# Designing a minibinder against a Hyphomicrobiales protein

The target is a putative nucleic acid-binding protein from Hyphomicrobiales.

Target sequence: MTFRLCVDLNVWIAHFLAEAKGARVSAARSVVQAVQEGRSGLGPVQLVVSHTMLSRLQDVLIRKGATPESSGRLIDLIASFARLGPAPEFPRMVLGGGVEPTRDARPPLHDPYDPAFLPKPTDTEDGRVIDTALAGRADALVTANFRDFAHHGDTVILRGRLHIRRTAEHDLVIVRPQEMAEWLRSGRRPSPP

Starting binder: DDDDDDDDDDDEDLKKFLRNPGGFLKSFLKFFMRQAREAAKNDPERLEEIKKLLKKTKKSFFK

In silico complex, binder last:
Amino acid sequence: MTFRLCVDLNVWIAHFLAEAKGARVSAARSVVQAVQEGRSGLGPVQLVVSHTMLSRLQDVLIRKGATPESSGRLIDLIASFARLGPAPEFPRMVLGGGVEPTRDARPPLHDPYDPAFLPKPTDTEDGRVIDTALAGRADALVTANFRDFAHHGDTVILRGRLHIRRTAEHDLVIVRPQEMAEWLRSGRRPSPP
Amino acid sequence: DDDDDDDDDDDEDLKKFLRNPGGFLKSFLKFFMRQAREAAKNDPERLEEIKKLLKKTKKSFFK
Repeated sequence: MTFRLCVDLNVWIAHFLAEAKGARVSAARSVVQAVQEGRSGLGPVQLVVSHTMLSRLQDVLIRKGATPESSGRLIDLIASFARLGPAPEFPRMVLGGGVEPTRDARPPLHDPYDPAFLPKPTDTEDGRVIDTALAGRADALVTANFRDFAHHGDTVILRGRLHIRRTAEHDLVIVRPQEMAEWLRSGRRPSPP
Repeated sequence: DDDDDDDDDDDEDLKKFLRNPGGFLKSFLKFFMRQAREAAKNDPERLEEIKKLLKKTKKSFFK
């Protein structure tokens, strides 16, 4: 089965910095390498991203001095990892906090632009990341800012390191890079001793 | 301690990475080749998409 992984922006940035510095050991590098290879100790790995997350990543890179051209090329590579992922499972790319628009162009049962039926975008960046992970049916969201995503209603597996966000439609693991890297390497979700 | 020191060094390191993302690009090309090999078995439309993307990537990064 394909492990579906949503990677928060701070993990991408940490990976790029680790590469530039020549870091030998980095949990962010290990996580991103599994995405780049499309496989892990869990089997095939499918990246889940949204156009909103990629656009925000580009904004961060430009703010740090990248040109639109160089940052755009990097964003295109990341999008291509998602588009050309190892499995036919869907969705591979999501829009904002919702699913990609249908490619079939089939007439909807209701006006898709009626405000009553459009998903309201989450106002915060963290909420938009959660929405992407949920809409993409990610098994896990890996983030270096775990505290910002933790919620008092989560099921706690490892306090401060690995929680399960349970919703009516989907259970999402929220996890730190160190624990995600171990999970990808071993094929076993970290658990209490 | 985190923002001030890390911001200056991090900005320069990010610029350096973006000018020469060789390791990231190499990993991407390996991924492409694997996906292309698998698509060649039974998915010619996907193979053509992979070829087009590889051509764009080579043009963008290997001027």

Nothing here is measured in the lab: all structures and all effects on binding are computed predictions.

## 1. F32Y

Predicted affinity holds about steady with F32Y, in the binder's second helix. F32 rests against target L84, whereas the tyrosine finds no lasting partner. A hydroxyl has little to offer a leucine, and the lost contact appears dispensable here. The starting design remains the current lead.

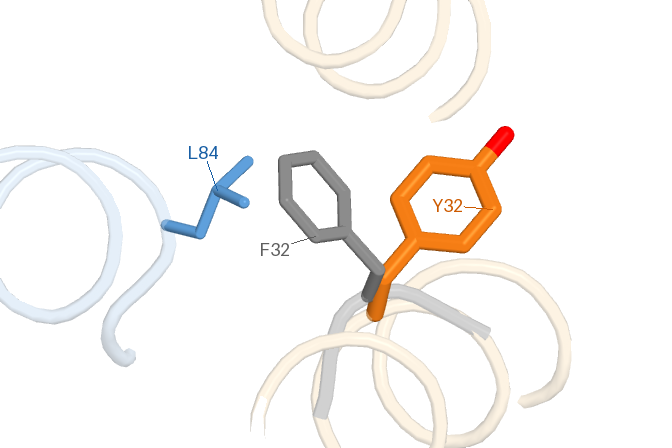
F32Y beside target L84, with the old side chain in gray, the new one in orange and the target in blue. These views use one predicted model apiece and draw its polar contacts as dashes; the description keeps to bonds found in a majority of the models.

## 2. L25F

With L25F, also in helix 2, predicted affinity rises. The leucine has no stable contact with the target, but the phenylalanine reaches target L77. Its longer, flat side chain probably covers hydrophobic surface that leucine leaves open. This variant becomes the current lead.

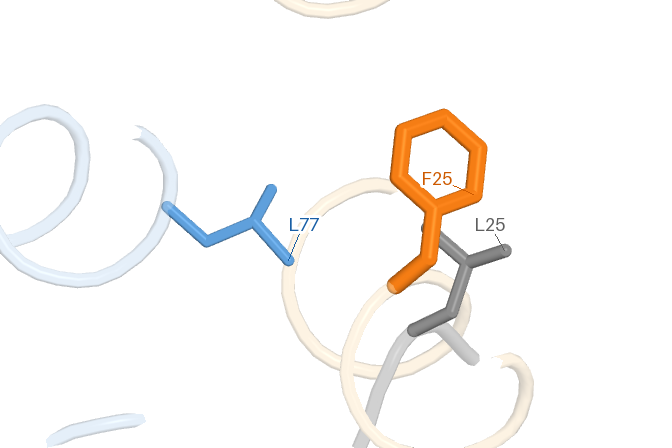
L25F and target L77.

## 3. R19L/F61L

Pairing R19L in helix 1 with F61L in helix 3 makes predicted affinity fall. Binder R19 hydrogen-bonds to the backbone of target G65 and touches T67, and leucine does neither. At position 61, leucine still meets target R73 and L77, but the backbone hydrogen bond to R73 disappears. Either loss could be responsible, and neither replacement is kept.

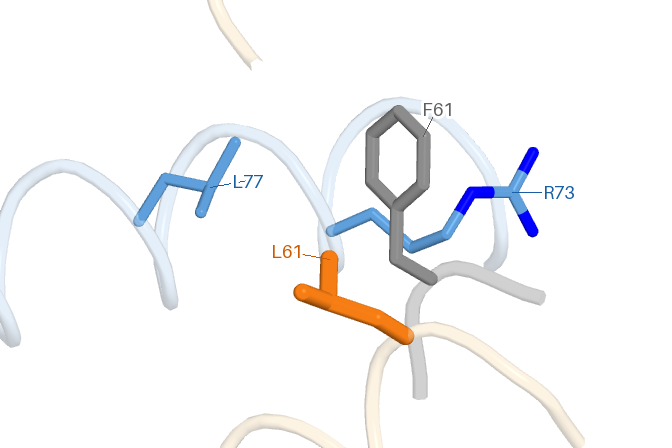
F61L with target R73 and L77.

## 4. F25M

Predicted affinity falls when F25M puts methionine in helix 2. Both side chains touch target L77, so simply reaching it seems insufficient; a rigid ring may fit better than a flexible chain. Farther away, binder E49 loses its salt bridge to target R92. F25 stays.

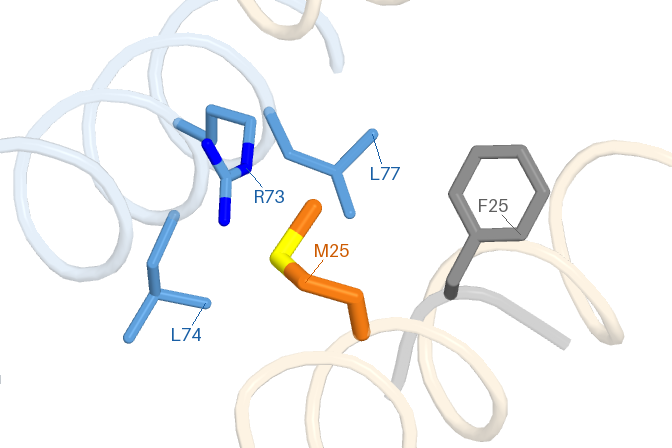
F25M near target R73, L74 and L77.

## 5. L18R

The helix 1 replacement L18R makes predicted affinity fall sharply. Binder L18 nestles among target F16, L61, K64 and A66, with a backbone hydrogen bond to S70. The variant cannot be placed reliably on the target, so its contacts are unknown. A long, charged side chain is probably a poor match for this largely nonpolar hollow, and the current lead keeps leucine.

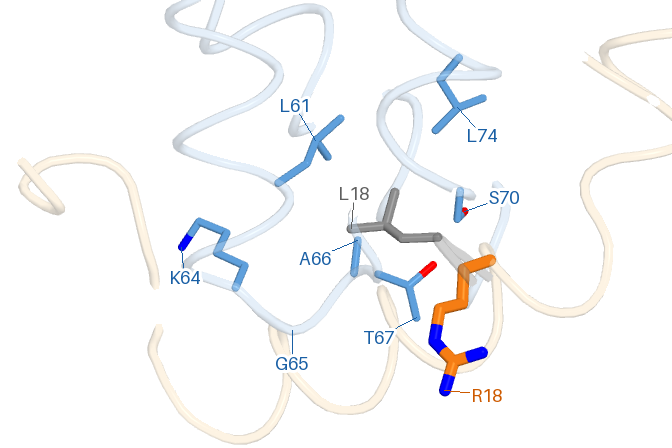
L18R among target L61, K64, A66, S70 and L74.

## 6. D13N

For D13N, in helix 1, predicted affinity falls. The aspartate only grazes target A20 and K21, while asparagine sits closer against K21. Binder D10 loses touch with that lysine, and binder L18 with target F16, though other contacts form. These mixed changes give no clear cause, and the variant is dropped.

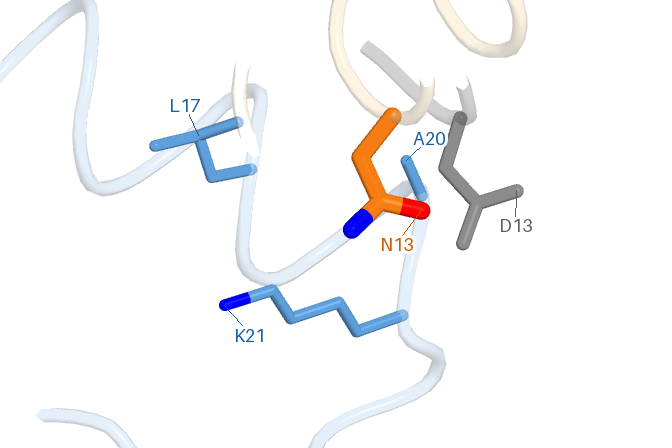
D13N beside target L17, A20 and K21.

## 7. R34P/R46V

Predicted affinity falls with R34P/R46V, which alters helices 2 and 3. Binder R34 hydrogen-bonds to the backbone of target E37, and binder R46 to that of target L84 and G85. Proline holds no contact, valine only brushes L84, and the binder shifts on the target. The missing bonds may matter, as may proline's tendency to break helices, but the effects cannot be separated. Both arginines stay.

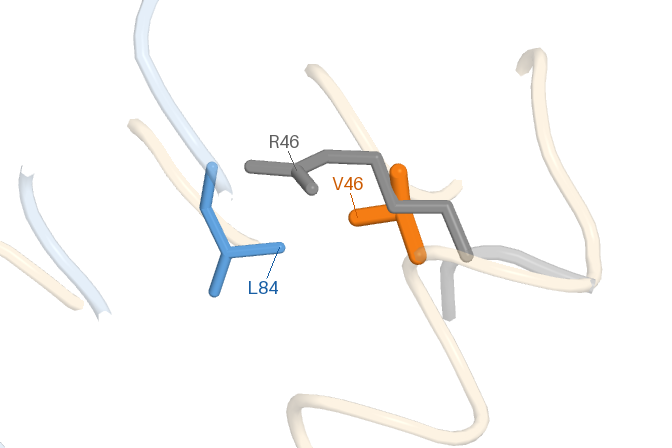
R46V at target L84, with the old binder overlaid on the new pose.

## 8. F25H/S27V

F25H/S27V changes two sites in helix 2, and predicted affinity falls. Histidine gives up the contact F25 makes with target L77, while valine touches target Q36 just as serine does. Neighbouring binder F24 also parts from target W12, Q36 and I78. A polar ring may suit L77 poorly, although the valine could share the blame. The current lead is unchanged.

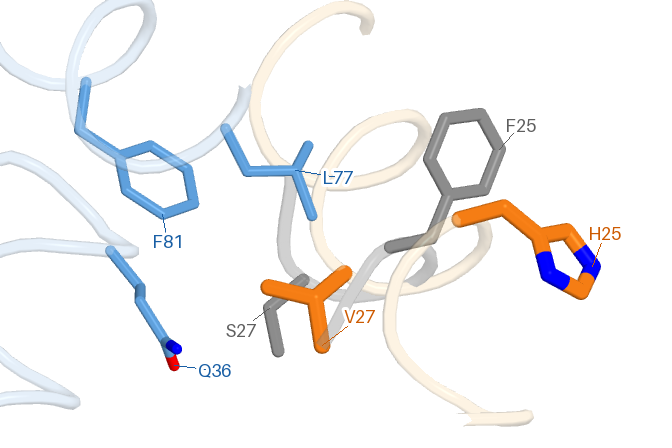
F25H/S27V with target Q36, L77 and F81.

## 9. F24L

After F24L, in helix 2, predicted affinity falls. The phenylalanine fills a broad pocket lined by target W12, F16, Q36, L74, L77, I78 and F81. Leucine reaches only L74 and L77. The pocket apparently needs the size and shape of a ring as well as hydrophobicity, so F24 is retained.

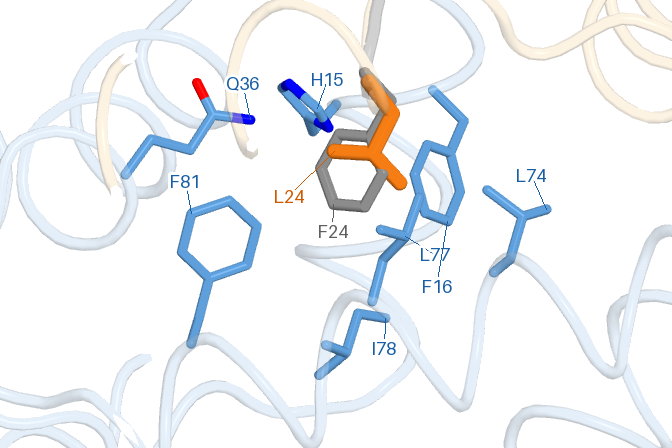
F24L surrounded by target F16, Q36, L74, L77, I78 and F81.

## 10. K15R

K15R exchanges one basic residue for another in helix 1, and predicted affinity falls. Lysine lies against target G65, whereas arginine merely skims K64 and G65. Nearby contacts are both gained and lost. Because the charge is the same, side-chain shape is the likelier cause. The lysine stays.

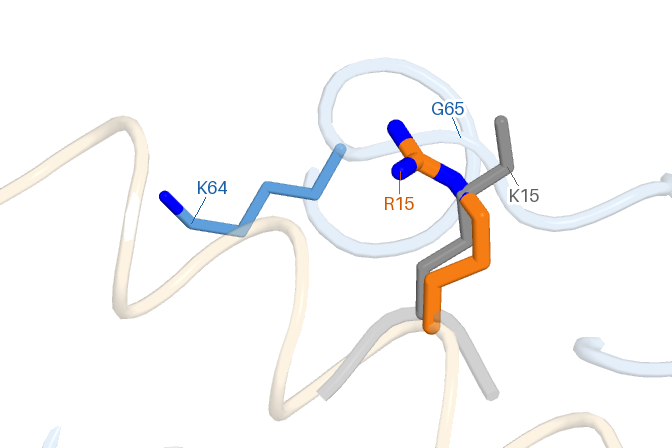
K15R next to target K64 and G65.

## 11. F61K

Predicted affinity falls with F61K, near the end of helix 3. Binder F61 leans on target R73 and L77 and makes a backbone hydrogen bond to R73. Lysine keeps only a glancing contact with that arginine. It offers less nonpolar surface to L77 and brings a like charge toward R73, both plausible costs. The variant is set aside.

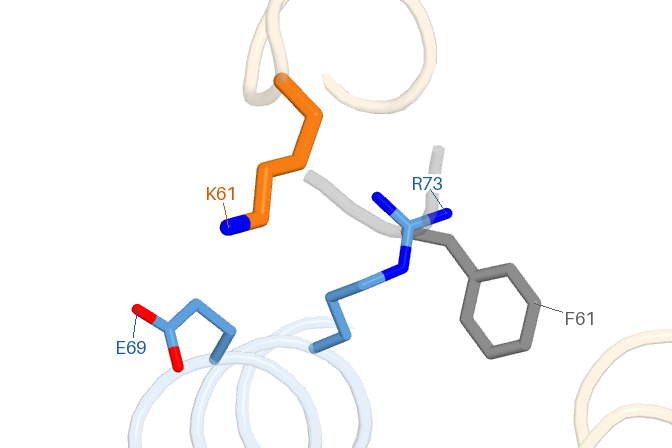
F61K near target E69 and R73, with the old binder overlaid on the new pose.

## 12. F31H

With F31H in helix 2, predicted affinity rises. Phenylalanine touches target E37, G38, F81 and L84, while histidine settles against Q36. Binder F24 and F25 pick up target H15 and L74 respectively, though some other contacts lapse. This site borders both polar and nonpolar residues, which may favor a smaller ring capable of hydrogen bonding. The variant takes over as the current lead.

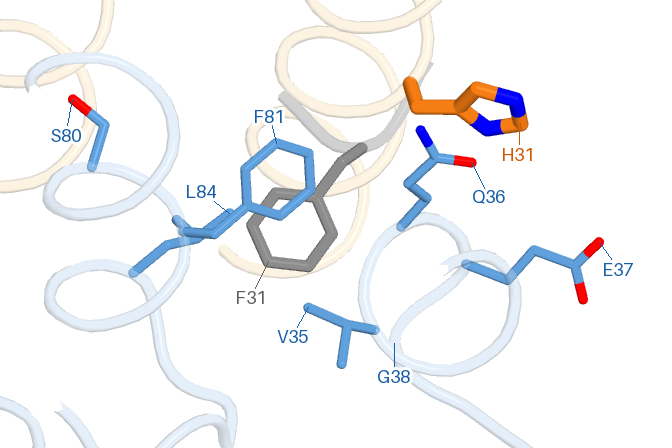
F31H with target Q36, E37, G38, F81 and L84.

## 13. Q35R

Q35R, farther along helix 2, leaves predicted affinity essentially level. Glutamine hydrogen-bonds to the backbone of target V35 and Q36. Arginine bonds to that of V35 and G85 instead, and adds contact with G38 and L84. Meanwhile, binder D13 loses a salt bridge to target K21. The gains and losses may cancel, and Q35 is kept.

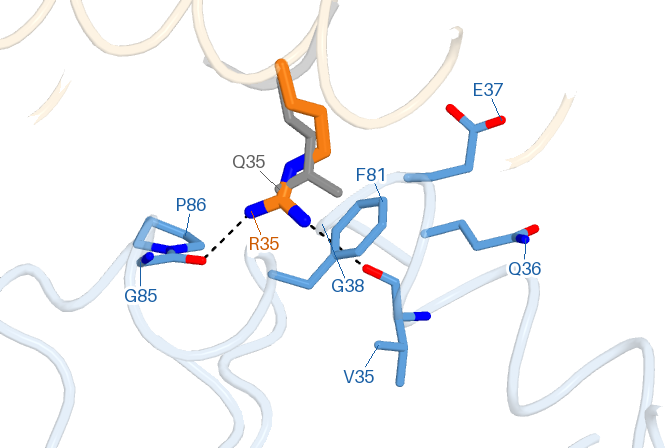
Q35R among target V35, Q36, E37, G38, F81 and G85.

## 14. L53V

Predicted affinity falls steeply with L53V in helix 3. Leucine spans target S80, R83 and L84, and the shorter valine no longer reaches R83. Binder R46 also trades a hydrogen bond to the backbone of target R83 for one to G85. Looser packing is a likely cause, perhaps compounded by valine's lower preference for helices. L53 stays.

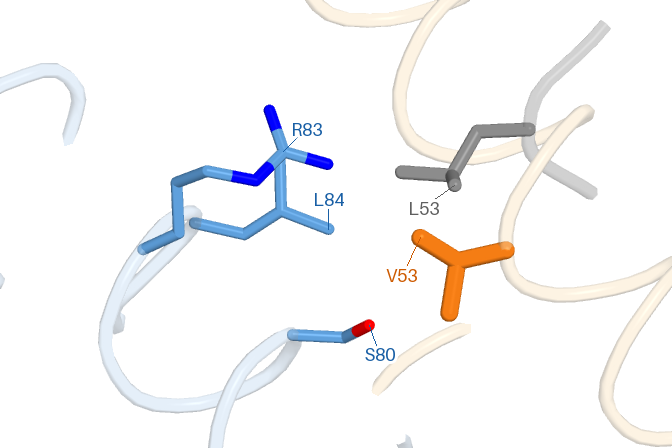
L53V at target S80, R83 and L84, with the old binder overlaid on the new pose.

## 15. F17Y/F61Y

F17Y/F61Y adds a ring hydroxyl in helices 1 and 3, and predicted affinity rises. Binder Y17 keeps the phenylalanine's contacts with target F16, E19 and A20. In the current lead, F61 touches only target L77; Y61 also meets R73 and forms a backbone hydrogen bond to it. Tyrosine may suit these sites because each mixes nonpolar and charged residues. Neither replacement can be credited alone, and both carry forward.

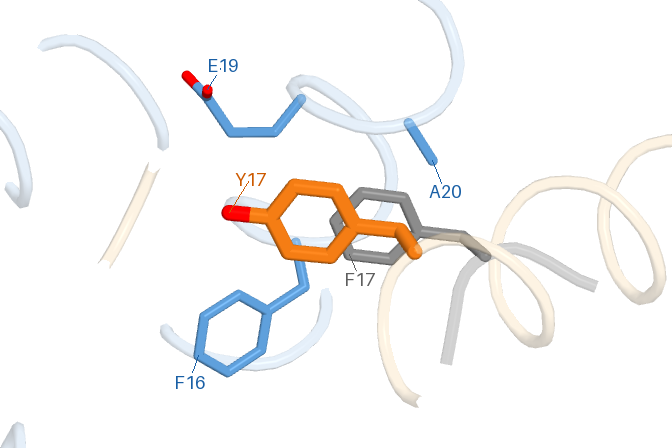
F17Y against target F16, E19 and A20.

## 16. R46F

When R46F is made in helix 3, predicted affinity falls a long way. Arginine hydrogen-bonds to the backbone of target L84 and G85 and touches A87. Phenylalanine contacts only L84, and the binder changes position. As with valine earlier, the side chain cannot donate hydrogen bonds, which suggests that the exposed backbone at this target helix end needs a donor. The current lead keeps R46.

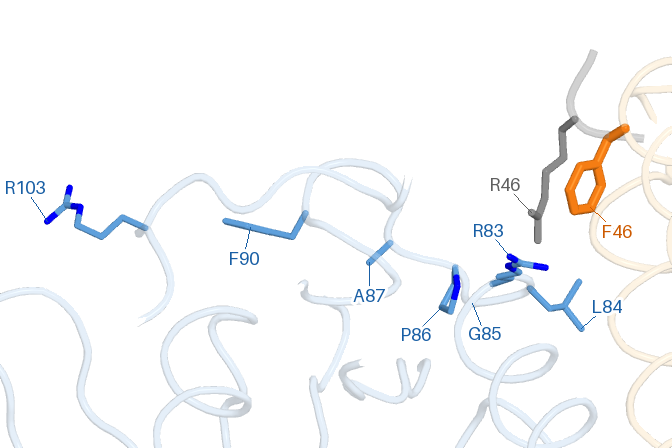
R46F near target R83, L84, G85, P86 and A87.

## 17. D13K/K56E

Predicted affinity rises with D13K/K56E, a pair of charge reversals in helices 1 and 3. Binder K13 still touches target K21 but forfeits the aspartate's salt bridge, while binder D10 gains contact with K21. Binder K56 has no regular partner, whereas E56 forms a salt bridge with target R83. That pairing is a plausible source of the gain, but no variant isolates it. Both replacements join the current lead.

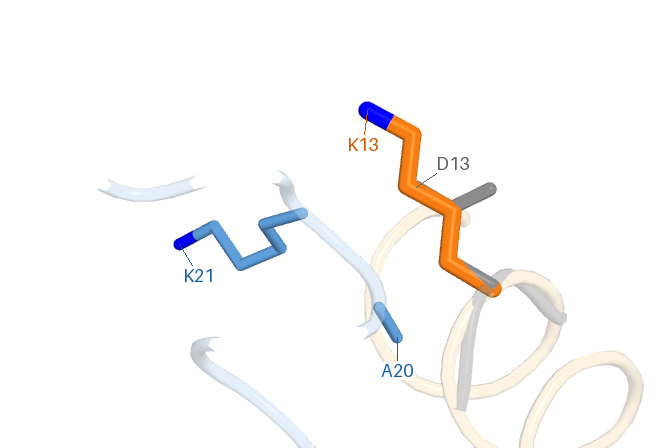
D13K beside target A20 and K21.

## 18. D11E/L53A

With D11E in helix 1 and L53A in helix 3, predicted affinity falls heavily. Neither acid at binder position 11 engages the target consistently. Alanine at 53 retains target L84 but loses S80 and R83. The result echoes L53V and points to a need for leucine's reach, although D11E may contribute. The variant is discarded.

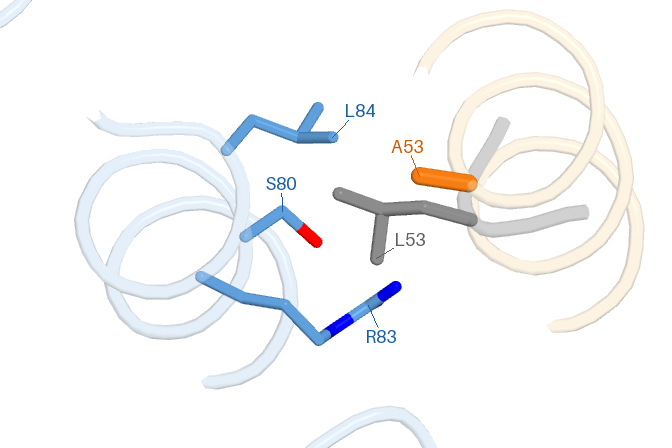
L53A with target S80, R83 and L84.

## The final design and what the target favors

Variant 17 is the best overall. It carries D13K/F17Y/L25F/F31H/K56E/F61Y, and its predicted affinity is far above that of the starting binder.

Final sequence: DDDDDDDDDDDEKLKKYLRNPGGFFKSFLKHFMRQAREAAKNDPERLEEIKKLLKETKKSYFK

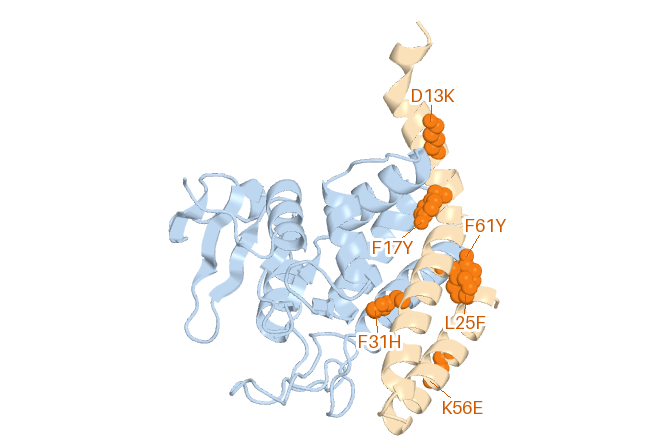
The final complex, with the target in pale blue, the binder in pale orange and side chains that differ from the start as orange spheres.

The predictions favor a hydrophobic centre with well-fitted side chains. On the binder, that means leucine at 18 for the hollow by target F16 and L61, phenylalanine at 24 and 25 around target L77, and leucine at 53 across target S80, R83 and L84. Binder L14 and F28 also lie in the modelled interface, but no variant tests them.

Around this centre, the predictions favor polar groups. Binder R46 and H31 hydrogen-bond to the target backbone in the final model, at L84 and G85 and at Q36 and E37 respectively. Tyrosines at binder 17 and 61 are favored as a pair, and so are K13 and E56, the latter facing target R83. Lysine is preferred to arginine at binder 15.

The changes to avoid most, judging by predicted affinity, are arginine at binder 18, a shorter side chain at 53 and a nonpolar one at 46. Giving up the aromatic ring at 24, 25 or 61 is also expected to weaken binding.